Target, a response regulator receiver protein from Cyanophyceae: MQDLPNQRLVLVLQSEPTHRQLIQGMLAEHDVHPHIVAIDNTQDALNFLRQQEQFANSHRPDLILLDLELGGKTTGYDLLALLKTDPSLRRIPIIVLTLSDRLEDIVKTYAVQGNCYVIRPGDRQQLAETIRRIEDFWLKIVTLPRE

Starting binder, a 94-residue minibinder: SEIVRRLISLLQLFIQLLVIVRVQEREFDEEKALDYFKEELEEVAGDNEEALEKAESFAEEILEAYEESESLEELREAFSEIYEEAIEELEELS

The site combined the target helix bearing Glu129, Arg132, Arg133, Phe137 and Trp138 with strand residue Tyr117 and the loops around Pro93 and Thr143. The binder met it mainly with its first two helices and the loop between them. All complexes were modeled, so every structure and binding outcome here is a prediction rather than a measurement.

The first candidate was Arg6→Tyr/Leu13→Ser, in the binder's first helix. Arg6 had formed a salt bridge with target Glu129, and Leu13 had packed against target Tyr117 and Arg133. It was inferior by the score and was dropped. Tyr6 found no stable partner, while Ser13 hydrogen-bonded to Tyr117. Lost packing and charge pairing may have contributed, but the two mutations could not be separated.

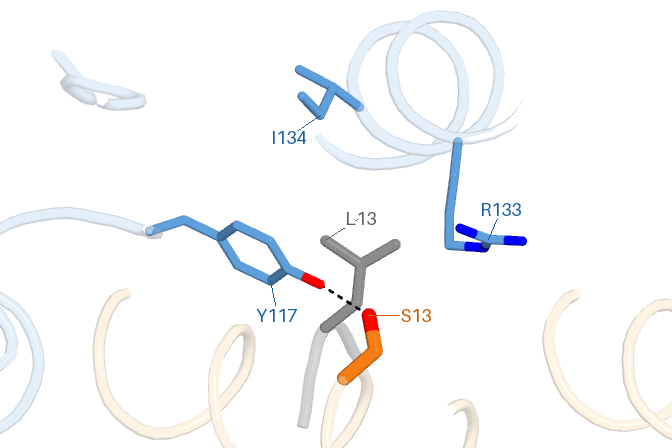
Leu13→Ser beside target Tyr117, Arg133 and Ile134, with the old side chain gray, the new one orange and the target blue. Here and below, any dashes link polar atoms that lie close in one sampled model; the description keeps to bonds found in a majority of the models.

Arg76→Tyr changed a fourth-helix residue that had only grazed target Gly114. The score was essentially unchanged. Tyr76 hydrogen-bonded to the Gly114 backbone, apparently to little effect.

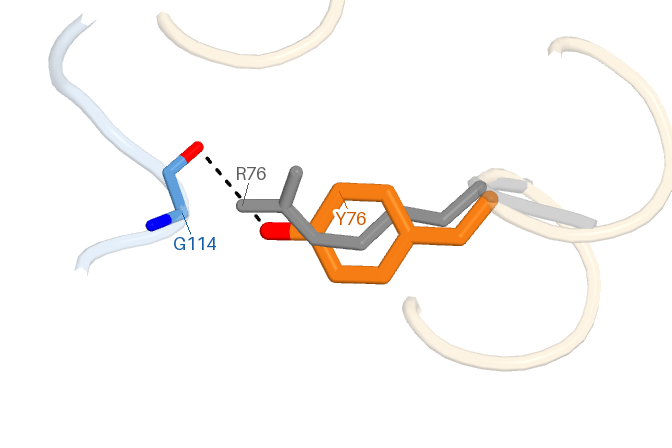
Arg76→Tyr near target Gly114, with the old binder superposed on the new pose.

Leu17→Met/Val21→Phe replaced two first-helix residues resting on target Phe137. This candidate was level with the starting design. Both new side chains reached target Trp138, with Met17 adding Ile95 and Phe21 adding Val142. The binder's loop lost contacts with target Val142, Thr143 and Pro145, perhaps cancelling the gain.

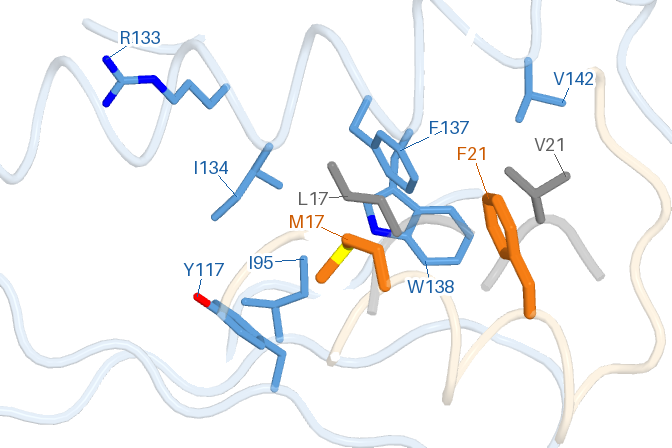
Leu17→Met/Val21→Phe among target Ile95, Phe137, Trp138 and Val142.

In Leu10→Val/Arg26→Ala, the first-helix leucine had packed on target Arg133, and the loop arginine on target Trp138, Val142 and Pro145. The pair proved superior by the score and became the current lead. Both smaller residues made only glancing contacts, but binder Leu17 gained packing on Trp138, and binder Gln24 a hydrogen bond to the target Ile92 backbone. Less bulk may have let the helix settle better, though neither mutation was tested alone.

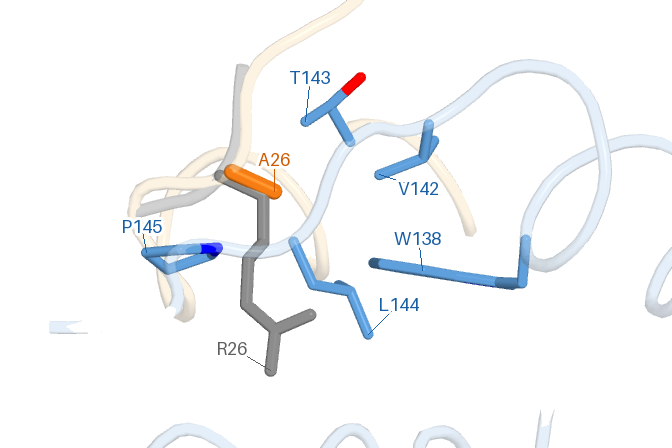
Arg26→Ala beside target Trp138 and Val142 through Pro145, with the old binder superposed on the new pose.

Glu43→Arg reversed a second-helix charge that had paired with target Arg132. By the score, it tied with the current lead. Arg43 sat near the like-charged Arg132, suggesting that the salt bridge had been worth little.

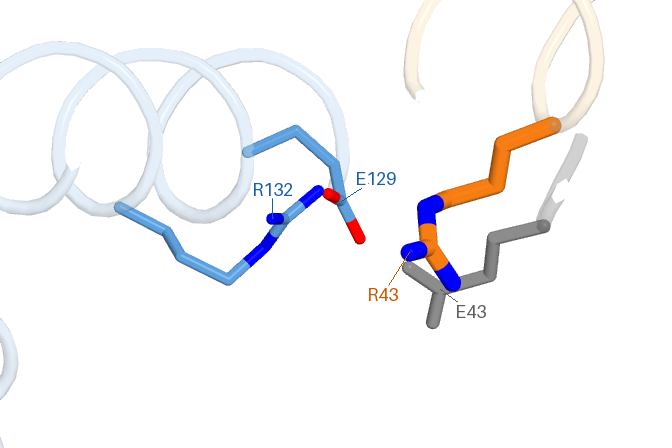
Glu43→Arg near target Glu129 and Arg132.

Next came Arg6→Trp/Phe37→Leu, altering the partner of target Glu129 and a second-helix ring that lay on target Phe137. The score hardly moved. Trp6 merely brushed target Gln126 and Leu37 lost steady contact, but binder Phe14 now packed on Phe137, possibly compensating. The Glu129 salt bridge thus seemed dispensable.

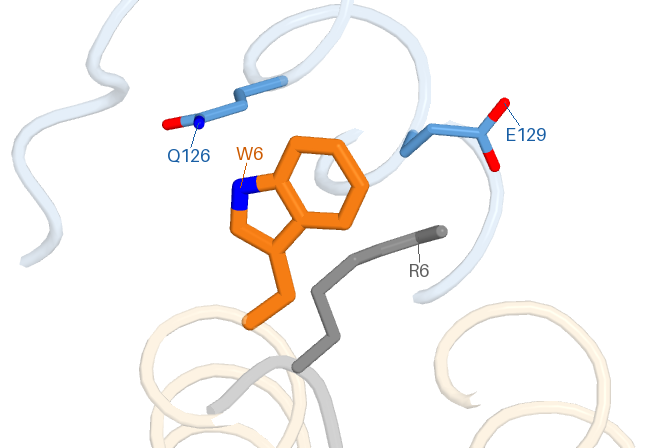
Arg6→Trp near target Gln126 and Glu129.

Glu43→Lys put another positive residue in place of the partner of target Arg132. It was neither superior nor inferior by the score. Lys43 also lay near Arg132, where flexible side chains could presumably keep their charges apart.

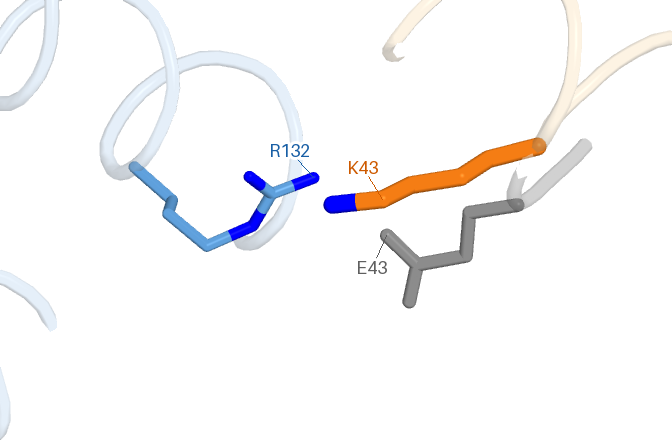
Glu43→Lys beside target Arg132.

Val21→Ala/Phe37→Trp shrank a binder residue touching target Phe137 and Trp138 and enlarged another touching Phe137. The result matched the current lead. Ala21 kept only Trp138, while Trp37 covered Phe137 and target Arg133, plausibly an even exchange.

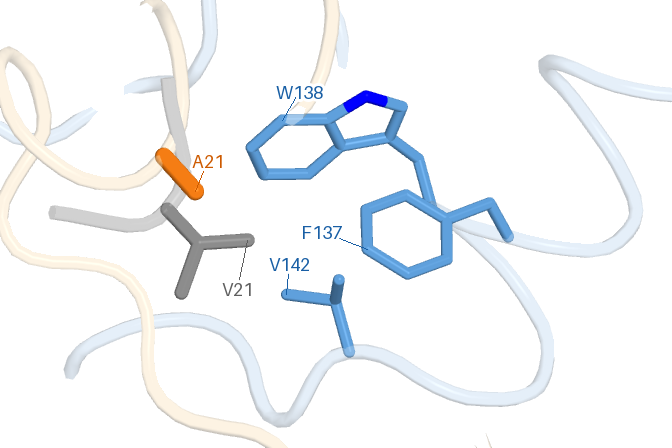
Val21→Ala facing target Phe137, Trp138 and Val142.

Leu17→Gln introduced a polar group where the binder's leucine had packed on target Phe137 and Trp138. Superior by the score, it was adopted as the current lead. Gln17 kept the Phe137 packing and hydrogen-bonded to Trp138. An amide can lie against an aromatic ring and also accept a bond from an indole NH, which probably suited this spot better than leucine's purely nonpolar contact.

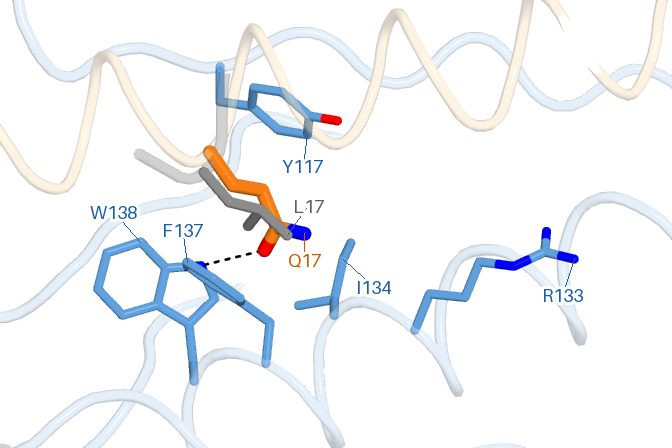
Leu17→Gln among target Tyr117, Arg133, Phe137 and Trp138.

Arg5→Glu/Val23→Glu added two acids to the first helix. Arg5 had no regular target partner, and Val23 had skimmed target Gly114 and Asn115. The score showed no real difference. Glu5 stayed unengaged, while Glu23 formed a salt bridge with target Lys84, perhaps too exposed to solvent to matter.

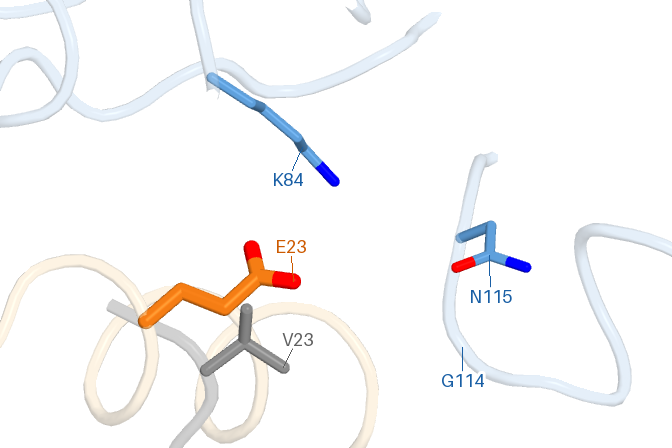
Val23→Glu near target Lys84, Gly114 and Asn115.

Glu43→Met/Arg76→Asp followed. In the current lead, Glu43 only brushed target Arg132, whereas Arg76 hydrogen-bonded to the backbone of target Ala111, Val112 and Gly114. The candidate scored on a par with that lead. Met43 remained marginal and Asp76 lost contact, implying that those backbone bonds contributed little.

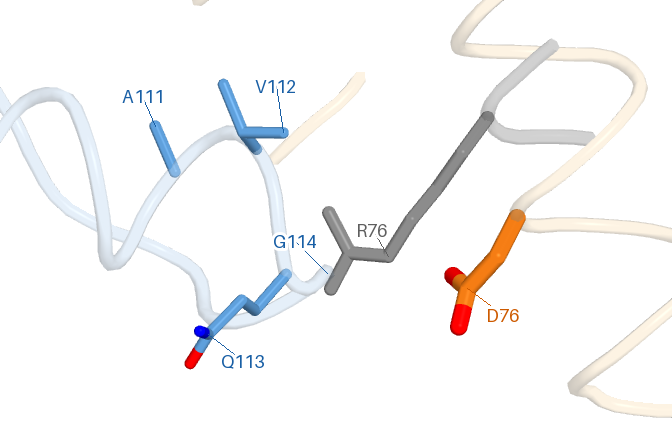
Arg76→Asp opposite target Ala111 through Gly114.

Ile20→Ala/Gln24→Tyr reshaped the end of the first helix. Ile20 had packed on target Asn115 and Trp138, while Gln24 had hydrogen-bonded with target Arg90 and Arg91 and rested on Arg91 and Pro93. This combination was superior by the score and took over as the current lead. Tyr24 lay along target Arg91 through Ile94 and hydrogen-bonded to the Ile94 backbone. Ala20 retained Trp138, and binder Glu25 gained a salt bridge with Arg90. The alanine may have made room for the ring, although neither mutation could be credited separately.

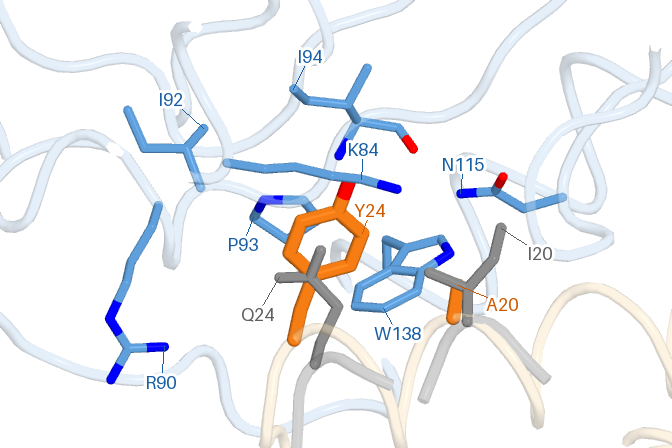
Ile20→Ala/Gln24→Tyr against target Arg90, Ile92, Pro93, Ile94, Asn115 and Trp138.

Tyr24→Trp enlarged that ring on target Arg91 through Ile94. The score judged it inferior, and tyrosine stayed. Trp24 kept a hydrogen bond to Ile94 and reached target Leu80, Lys84 and Arg90, while losing Arg91. The contacts did not clearly explain the setback, though the indole may have fitted less comfortably.

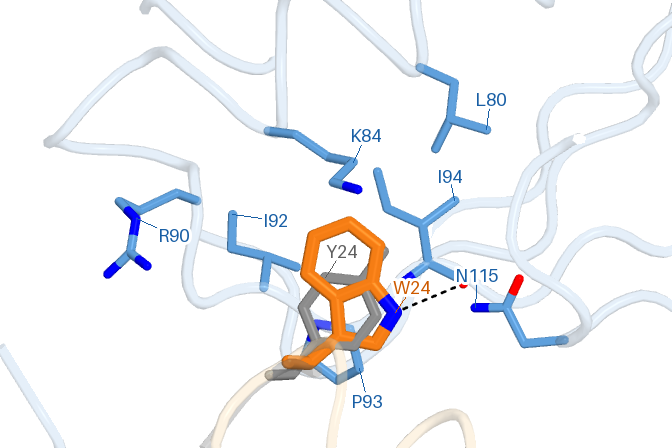
Tyr24→Trp among target Leu80, Lys84, Arg90, Ile92, Pro93 and Ile94.

Leu13→Glu placed an acid where the binder had packed on target Tyr117, Thr130 and Arg133. It came out even by the score. Glu13 hydrogen-bonded to Thr130 and formed a salt bridge with Arg133, seemingly just repaying the lost Tyr117 packing and the cost of shedding water.

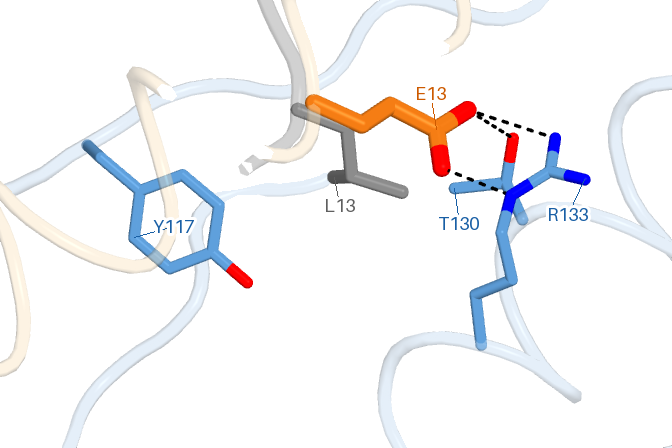
Leu13→Glu beside target Tyr117, Thr130 and Arg133.

Val10→Phe added bulk where the binder lightly touched target Arg133. No appreciable change in the score followed. Phe10 packed on Arg133, so closer contact there was apparently not enough.

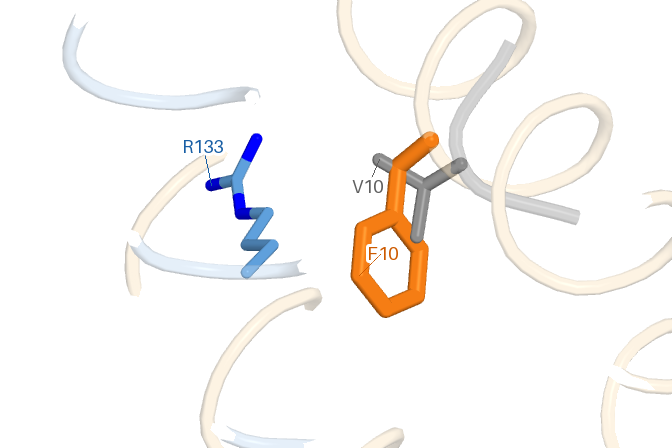
Val10→Phe against target Arg133.

Ala33→Val enlarged a second-helix residue that had grazed target Ile141. Its score was comparable to the current lead's. Val33 packed on target Phe137, but binder Glu25 lost its salt bridge with target Arg90, a possible offset.

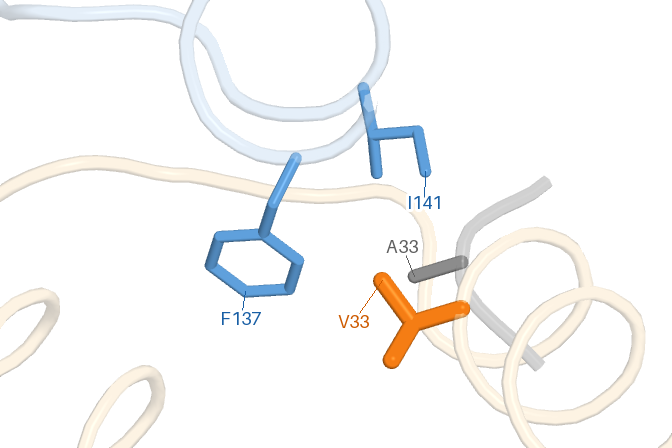
Ala33→Val near target Phe137 and Ile141.

In Ser9→Asp/Val21→Ala, the serine had skimmed target Gln126 and the valine had packed on target Phe137 and Trp138. The score stayed about where it was. Asp9 had no lasting partner and Ala21 kept only Phe137. Binder Leu18 replaced binder Phe37 on that ring, suggesting that neighbors could share the job.

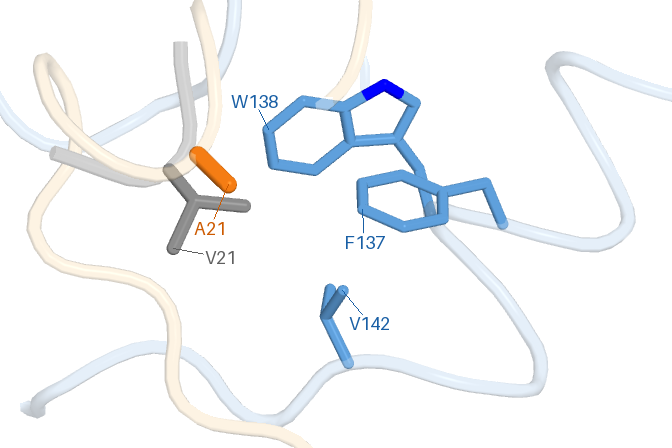
Val21→Ala beside target Phe137, Trp138 and Val142.

The best design overall carried Leu10→Val/Leu17→Gln/Ile20→Ala/Gln24→Tyr/Arg26→Ala. It was far superior to the start by the score, with a confidently predicted interface.

Final binder: SEIVRRLISVLQLFIQQLVAVRVYEAEFDEEKALDYFKEELEEVAGDNEEALEKAESFAEEILEAYEESESLEELREAFSEIYEEAIEELEELS

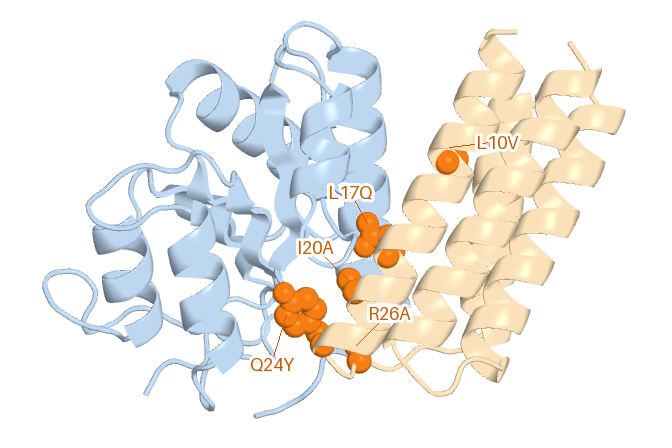
The final complex, with the target pale blue, the binder pale orange and side chains that differ from the start as orange spheres.

The predictions favored a binder built around target Phe137 and Trp138, with glutamine at binder position 17 to pack and hydrogen-bond, and nonpolar support from positions such as 21 and 37. Along target Arg91 through Ile94 they favored tyrosine at 24, accompanied by alanine at 20. Smaller residues at 10 and 26 were preferred as a pair. Leucine or glutamate served at 13, while binder Tyr36 and Glu40 held the target helix at Asp136, Arg132 and Arg133, and Glu27 paired its backbone with target Thr143, although those three were never varied. The predictions argued against tryptophan at 24 and against combining Tyr6 with Ser13, and they offered no reward for more bulk at 10 or 33 or for changing charges at 5, 23, 43 or 76.